# Substitutions in a minibinder against an HPt domain

The binder covered a mostly helical surface of an HPt domain-containing protein from a Chloroflexota bacterium. Methionines, a tryptophan and exposed glycines formed the middle of this surface, with charged side chains and an acidic loop around them.

Target sequence: MYVFNISIRVLDNYILRVGILQSMDDFDVEEWAEMQTKYVTHIISEIPKIKAALNSKDYEGLRIFGHNIKGSGGMYGFDDVTDVGFKMESLAKAEDFNSLEAVVGELETIINAKNCK

Starting sequence of the 92-residue binder: DNLFEGVTPEQSRKRMKLALTQLKKLFEKALANGDGEGYTRDDFIAIVKNFMLLMGSENEYYSDLEEIVSLAENEQSDDVIAKLEELIEENS

The two are predicted to dock like this:
């Protein structure tokens, strides 16, 4: 059966009834959500390392992490994570400890919110 | 923690298609920005490398992603697009 199958149906655009069958589109949505959840879980697991990097003033480590989430946030549809990445990368280059402390807190807040469903 | 661990072959294919589709969109975004602020080619390369780490080196697509990184590094943009489209089709 065709997952986007509507070509042979006389039932108008009742794609939603076939949408139970279109569990493929529903599956894609479900798979996407699972991929997003795995990303969120991964970032959560990184938070202790980022806090340790902050406390040891490992600015290069913070810059690299910021650079990576700047990109990966967009891959998973999280523009707010991307924005934090931009801030973190820039502030790490400037070695601005106090601002980095605030940005790490911001990341933790937004990522924890995504983990709550 | 591997996106492809513990999933059926069908789920693995669907996840791969979704990931590759997003990579293509991000590459096209990087191309559109050119030298402007925002998403760049280097950002795209970093994402692909991160995705390679998440999938693991034993994944059958790992070497294809290595090739995509190399193509992007060498500014072979049409080849990046073509390769991504090929991989997306394989997982369709």
């Amino acid at each position: 059966m065709y997952v986007f199958n509507i070509s042979i149906r006389v039932l108008d655009n009742y794609i939603l009834r076939v949408g139970i069958l279109q569990s493929m589109d529903d599956f894609d949505v479900e798979e996407w959500a699972e991929m997003q959840t795995k990303y969120v879980t991964h970032i959560i697991s990184e938070i202790p390392k980022i806090k340790a990097a902050l406390n040891s003033k490992d600015y290069e480590g913070l810059r690299i992490f910021g650079h990576n989430i700047k990109g990966s946030g967009g891959m998973y549809g999280f523009d707010d994570v991307t924005d934090v990445g931009f801030k973190m990368e820039s502030l790490a280059k400037a070695e601005d400890f106090n601002s980095l402390e605030a940005v790490v807190g911001e990341l933790e807040t937004i990522i924890n919110a995504k983990n709550c469903k | 923690d591997n996106l492809f661990e513990g999933v059926t072959p069908e789920q693995s294919r669907k996840r791969m298609k979704l990931a590759l589709t997003q990579l293509k969109k991000l590459f096209e975004k990087a191309l559109a920005n050119g030298d402007g602020e925002g998403y760049t080619r280097d950002d795209f390369i970093a994402i692909v490398k991160n995705f390679m780490l998440l999938m693991g080196s034993e994944n059958e697509y790992y070497s294809d992603l290595e090739e995509i990184v190399s193509l992007a590094e060498n500014e072979q943009s049409d080849d990046v697009i073509a390769k991504l489209e090929e991989l997306i089709e394989e997982n369709s």

Every effect came from comparing computed models; neither structures nor outcomes were measured. Each mutant was made from, and compared with, the best design so far, called the reference.

## R to H at position 15

Following the substitution of R to H at position 15, the binder was predicted to bind more weakly. In the binder's first helix, R15 had lain against target E31 and M35 and formed salt bridges with E31 and E34. The mutant could not be placed reliably, but histidine, shorter and mostly uncharged, was probably a poor partner for these glutamates.

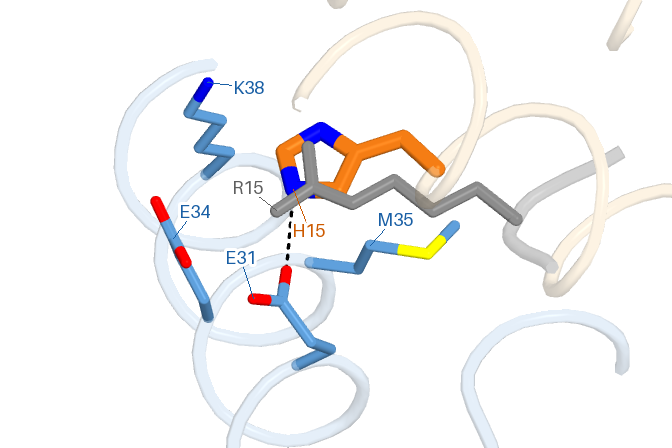
R to H at position 15 near target E31, E34, M35 and K38, with the old side chain gray, the new one orange and target residues blue. These views use one predicted model apiece and draw its polar contacts as dashes; the text goes by what most predictions agree on, which may be fewer bonds.

## D to A at position 43

Introducing D to A at position 43 lowered the predicted affinity. D43, in the binder's second helix, had formed a salt bridge with target K70. The mutant's placement was uncertain, but alanine cannot pair with a charge, which may account for the loss.

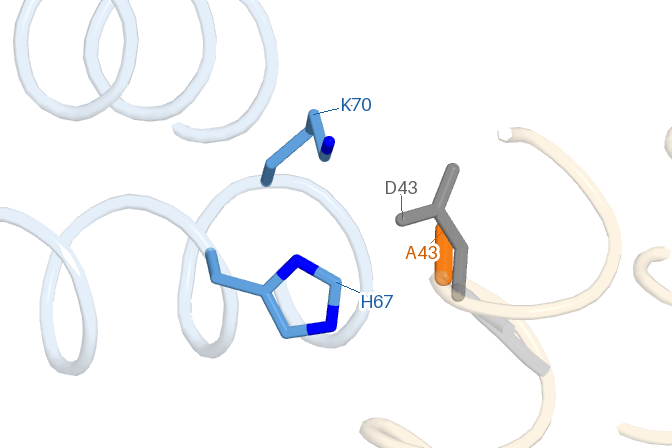
D to A at position 43, with target H67 and K70.

## L to K at position 18

When L to K at position 18 was tried, modelled binding dropped sharply. L18, in the first helix, had rested against target E31, W32 and M35. No dependable arrangement emerged for the mutant. Despite the nearby glutamate, burying a charge beside tryptophan and methionine was likely costly.

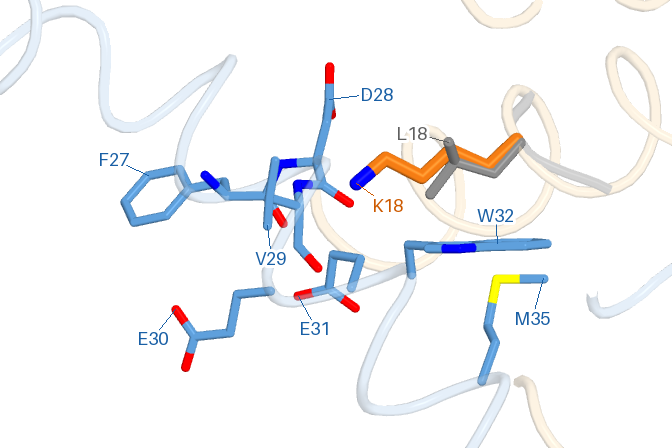
L to K at position 18, overlaid on the reference pose, with target F27, D28, E31, W32 and M35.

## I to H at position 47

The predicted affinity of the mutant with I to H at position 47 came out behind that of the reference. I47, in the second helix, had sat against target G71 and M75. Glycine leaves the target's backbone exposed, and a polar ring may have fitted poorly against it, although the mutant's position was unresolved.

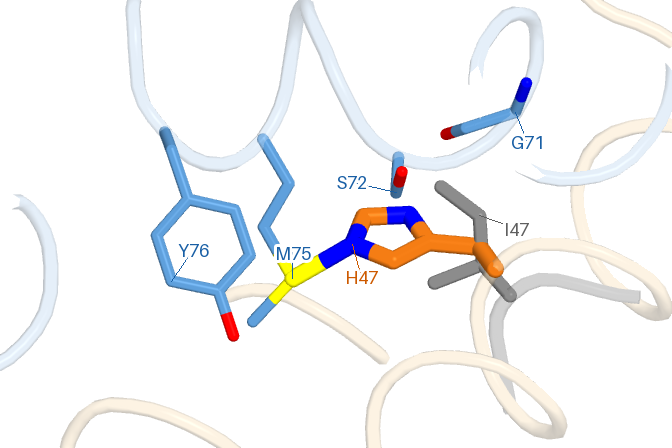
I to H at position 47, with target G71, S72, M75 and Y76.

## L to Y at position 18

Once L to Y at position 18 was in the sequence, the expected affinity was lower. The model gave no trustworthy view of the new contacts. Tyrosine's rigid ring was perhaps too bulky for the space leucine had filled among target E31, W32 and M35.

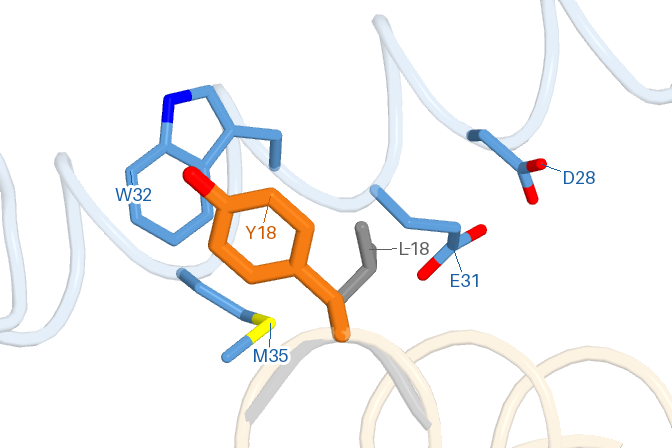
L to Y at position 18, overlaid on the reference pose, with target D28, E31, W32 and M35.

## L to M at position 18

Incorporating L to M at position 18 left the predicted affinity about the same. Methionine, nonpolar and flexible, kept leucine's contacts with target E31, W32 and M35 and also reached F27 and D28 in the target's loop. The longer reach brought no clear benefit, and the starting design remained the reference.

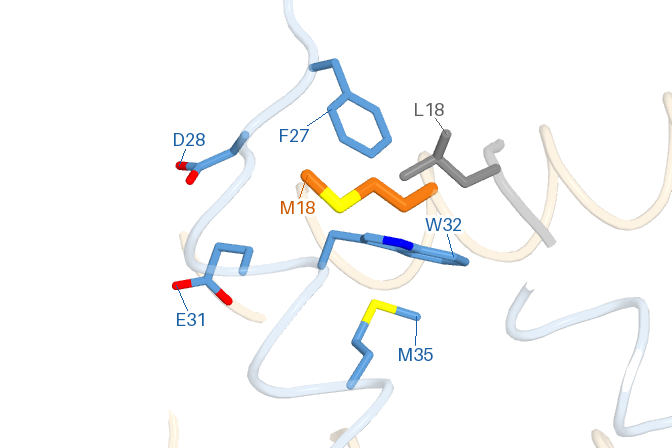
L to M at position 18, with target F27, D28, E31, W32 and M35.

## A to G at position 19

Following A to G at position 19, the binder was predicted to bind more strongly. Both residues only grazed target M35 and M75 from the first helix, so the contacts changed elsewhere. Binder N50 met target S72, and binder L54 met target H42. Binder R15 lost its salt bridge with target E34 but also moved away from the like charge of K38, while binder L26 left target G74.

Glycine usually destabilizes a helix, but removing a methyl group may have let the binder settle differently on the methionines. This mutant became the reference.

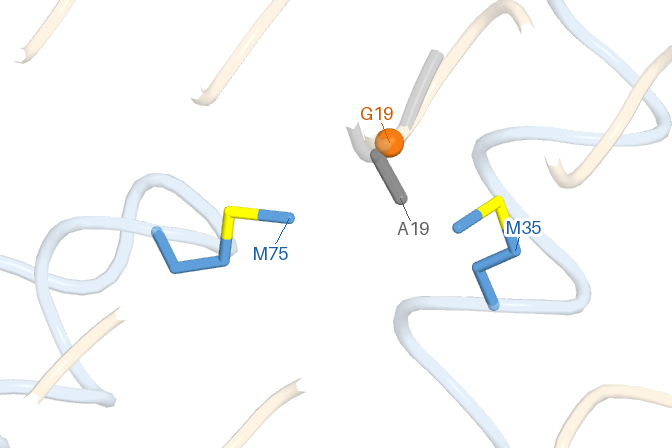
A to G at position 19, with target M35 and M75.

## I to Q at position 47

Introducing I to Q at position 47 greatly lowered the predicted affinity, and the mutant had no well-defined placement. Like histidine, glutamine put a sizeable polar group where isoleucine had covered target G71 and M75. Its amide may have lacked hydrogen-bonding partners there.

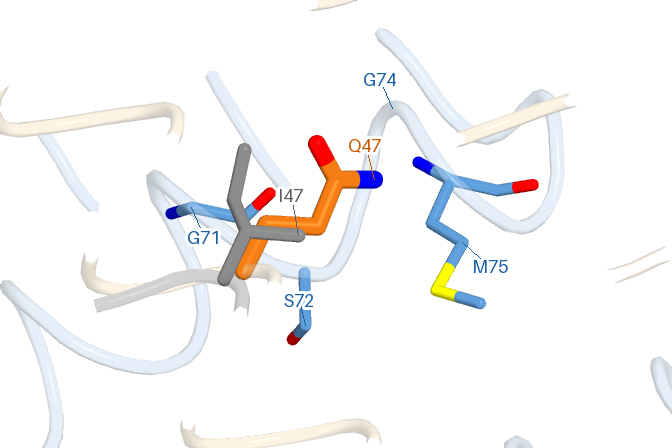
I to Q at position 47, with target G71, S72, G74 and M75.

## L to M at position 18, alongside G19

When L to M at position 18 was tried with G19 present, modelled binding rose sharply. Leucine had contacted target E31, W32 and M35; methionine kept E31 and W32, gave up M35, and reached F27 and D28.

The same substitution had been neutral beside A19, so its value depended on its neighbor. Methionine had reached the loop in both backgrounds, and the contacts alone did not explain the difference; glycine possibly allowed a better fit. The reference now carried M18 and G19.

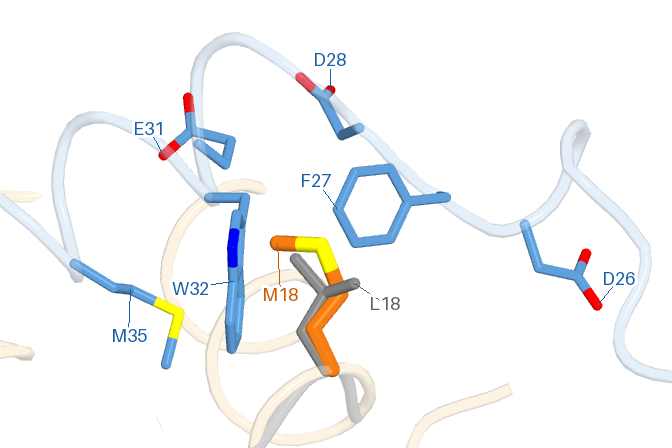
L to M at position 18, with the old binder overlaid on the new pose, beside target D26, F27, D28, E31, W32 and M35.

## L to V at position 3

The predicted affinity of the mutant with L to V at position 3 came out far behind that of the reference. From the binder's N-terminal loop, L3 had leaned on target M35 and K38. The new arrangement was uncertain, but valine, one carbon shorter, may have failed to reach them.

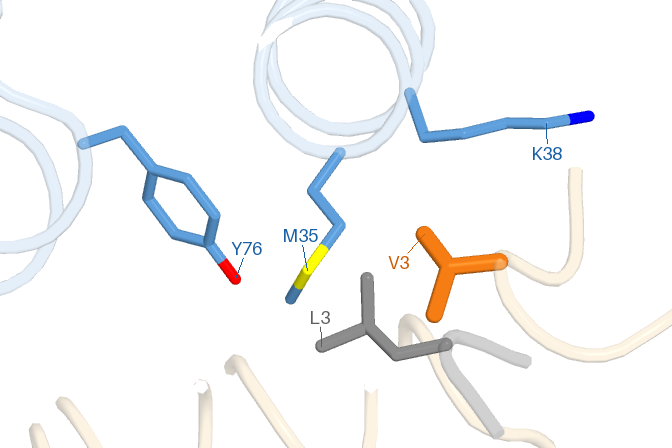
L to V at position 3, with target M35, K38 and Y76.

## Q to D at position 22

Once Q to D at position 22 was in the sequence, the expected affinity was much lower. Q22, in the first helix, had lain against target W32 and M75 and hydrogen-bonded to the M75 backbone. The mutant could not be positioned with confidence. Aspartate is shorter, cannot donate a hydrogen bond, and would bring a charge to a nonpolar patch, any of which could have contributed.

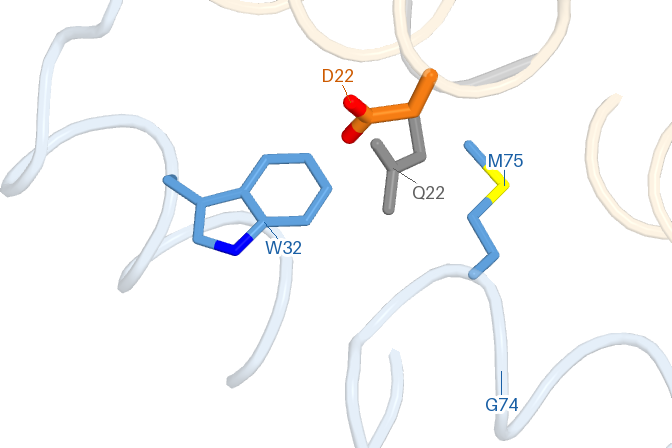
Q to D at position 22, overlaid on the reference pose, with target W32, G74 and M75.

## L to I at position 53

Incorporating L to I at position 53 did not appreciably alter the predicted affinity. L53, in the second helix, had rested on target H42. Isoleucine only brushed it, while binder L54 gained contact with target Y76. These changes may have offset each other, and the reference kept L53.

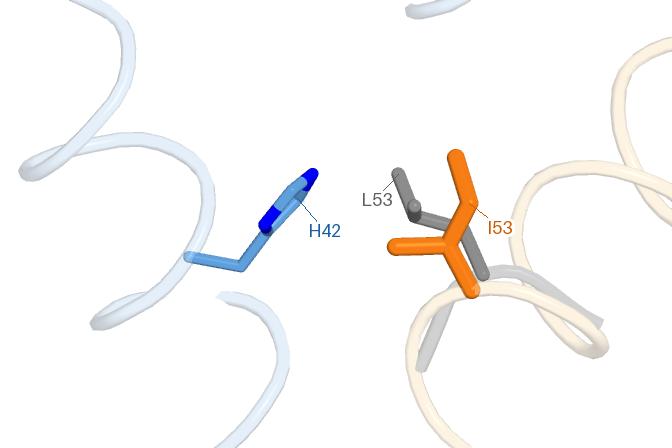
L to I at position 53, with target H42.

## K to V at position 14

Following K to V at position 14, the binder was predicted to bind much more weakly. K14, in the first helix, had formed a salt bridge with target D28. Valine instead touched target F27 and E31, as binder E10 gained contact with F27 and binder R15 with E34. However, binder K17 lost its salt bridge with target D26, and binder M18 left F27. The new packing apparently could not replace charge pairing with the acidic loop.

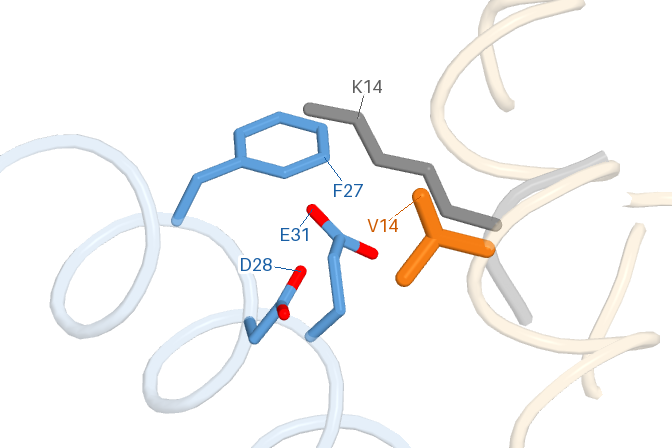
K to V at position 14, with target F27, D28 and E31.

## Q to L at position 11

Introducing Q to L at position 11 greatly lowered the predicted affinity. Q11, in the first helix, had lain against target E31 and hydrogen-bonded to it. No reliable pose was obtained, but leucine cannot make that bond and presumably left the carboxylate less well satisfied.

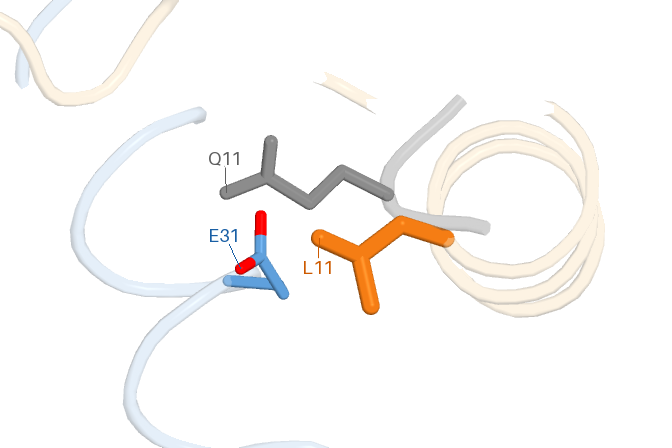
Q to L at position 11, overlaid on the reference pose, with target E31.

## L to Y at position 53

When L to Y at position 53 was tried, modelled binding dropped. Tyrosine lay against target H42 just as leucine had, so the contacts offered no explanation for the decline.

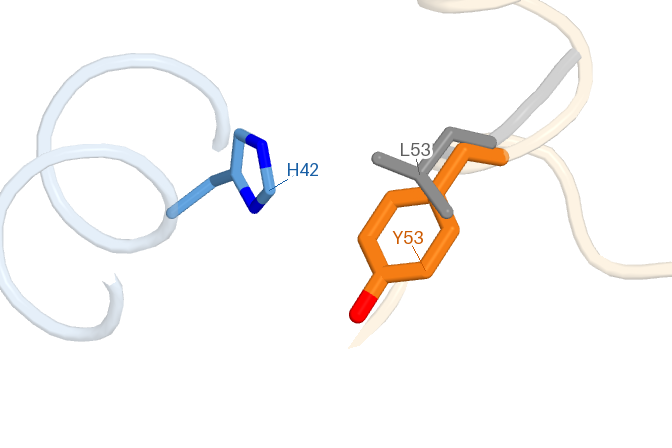
L to Y at position 53, with target H42.

## K to N at position 14

The predicted affinity of the mutant with K to N at position 14 came out far behind that of the reference. Asparagine lost the salt bridge with target D28 and only skimmed F27. Binder K17 also ceased to lie against target D26, although binder M18 gained contact with target M35, and binder A46 with H67. With both a polar and a nonpolar replacement faring badly, lysine's charge and reach seemed to be what mattered.

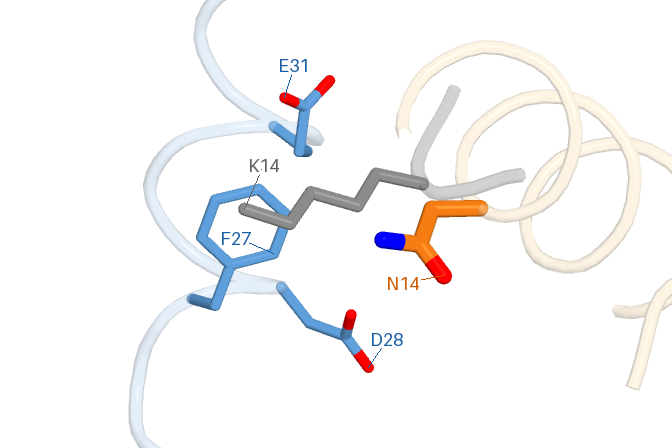
K to N at position 14, with target F27, D28 and E31.

## M to F at position 18

Once M to F at position 18 was in the sequence, the expected affinity was much lower. Methionine had fitted among target F27, D28, E31 and W32, whereas the mutant's placement was unreliable. Together with the tyrosine result, this suggested that the site accommodated an aliphatic chain better than a rigid ring.

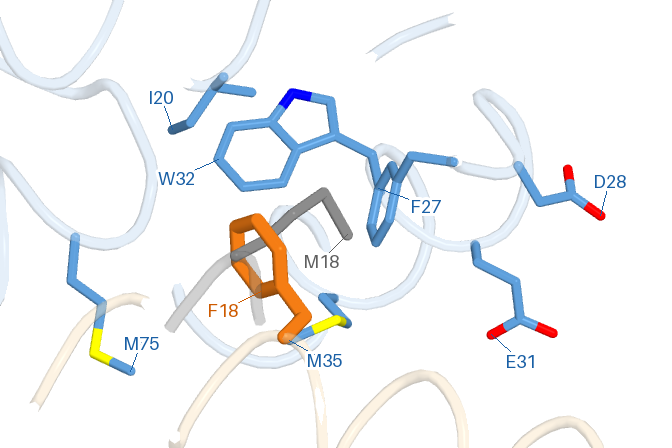
M to F at position 18, with target F27, D28, E31, W32 and M35.

## I to A at position 47

Incorporating I to A at position 47 greatly boosted the predicted affinity. Where isoleucine had pressed against target G71 and M75, alanine made only light contact with G71, S72 and M75. Binder Y39 gained a hydrogen bond to the target G71 backbone, while binder M18 and L26 regained target M35 and G74, respectively. Binder Q22 lost its hydrogen bond to the target M75 backbone, binder M18 left target D28, and binder L53 left target H42.

A small side chain probably let the binder nestle against the target's glycine-bearing helix, which bulky histidine and glutamine would not have allowed. A47 joined M18 and G19 in the reference.

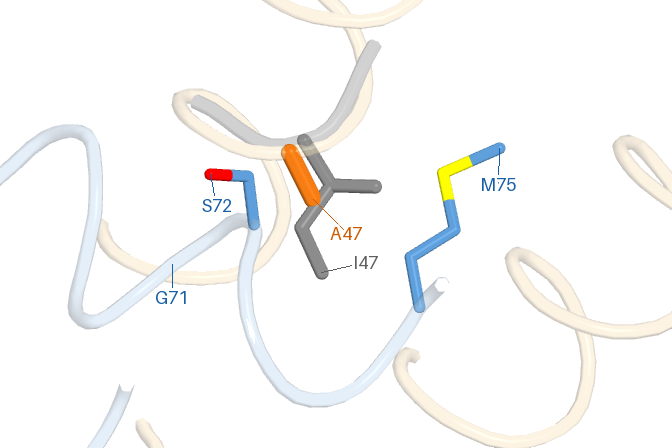
I to A at position 47, with target G71, S72 and M75.

## G to W at position 19

Following G to W at position 19, the binder was predicted to bind much more weakly. Glycine had scarcely met target M35 and M75, whereas tryptophan lay against both, as well as W32 and Y76. Binder N50 also gained a hydrogen bond to target Y76. Yet binder D1 and R13 lost their salt bridges with target K38 and D26, respectively, and binder K14 no longer rested on D28. The large ring may have acted as a wedge, adding local contact while disturbing the interface's edges.

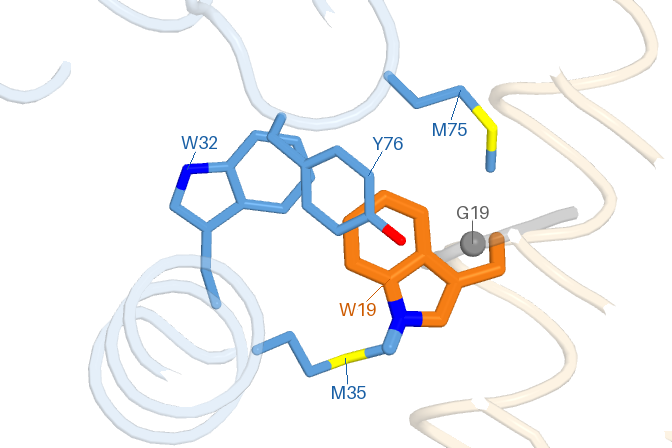
G to W at position 19, with target W32, M35, M75 and Y76.

## The final design

The best design carried L to M at position 18, A to G at position 19 and I to A at position 47. Its interface was modelled with confidence, and its predicted binding was far stronger than that of the starting design.

Final sequence: DNLFEGVTPEQSRKRMKMGLTQLKKLFEKALANGDGEGYTRDDFIAAVKNFMLLMGSENEYYSDLEEIVSLAENEQSDDVIAKLEELIEENS

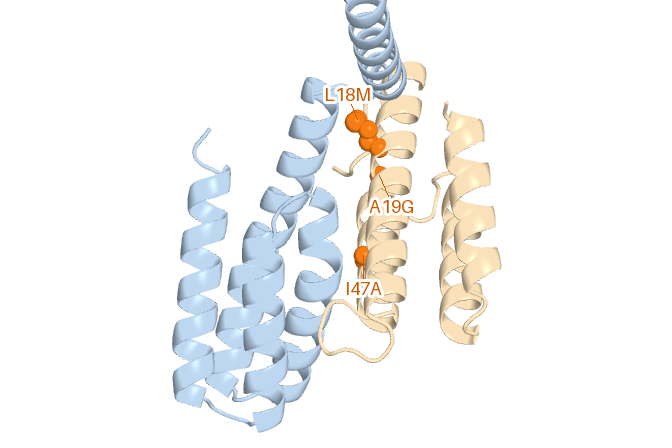
The final complex, with the target pale blue, the binder pale orange, and side chains that differ from the start shown as orange spheres.

## What the target wanted from a binder

The predictions favored nonpolar cover over target F27, W32, M35 and M75, with little bulk at the closest approaches. In the binder, that meant flexible methionine at position 18 paired with glycine at 19, alanine at 47 opposite target G71, and leucine rather than valine at 3. Binder L23, L26 and F51 also covered target M75, but were never varied.

Around this center, the predictions favored complementary polar groups on the binder: lysine at 14 for target D28, glutamine at 11 and arginine at 15 for E31, aspartate at 43 for K70, and glutamine at 22 beside W32 and M75. Binder R13 and K17 paired with target D26, and binder D1 with K38, although these positions were not varied either.

The models disfavored removing the tested charge pairs, placing lysine at 18 or aspartate at 22, adding aromatic bulk at 18, 19 or 53, and putting large polar side chains at 47. On this surface, more contact at one position did not ensure stronger predicted binding, and making room was sometimes worth more than filling it.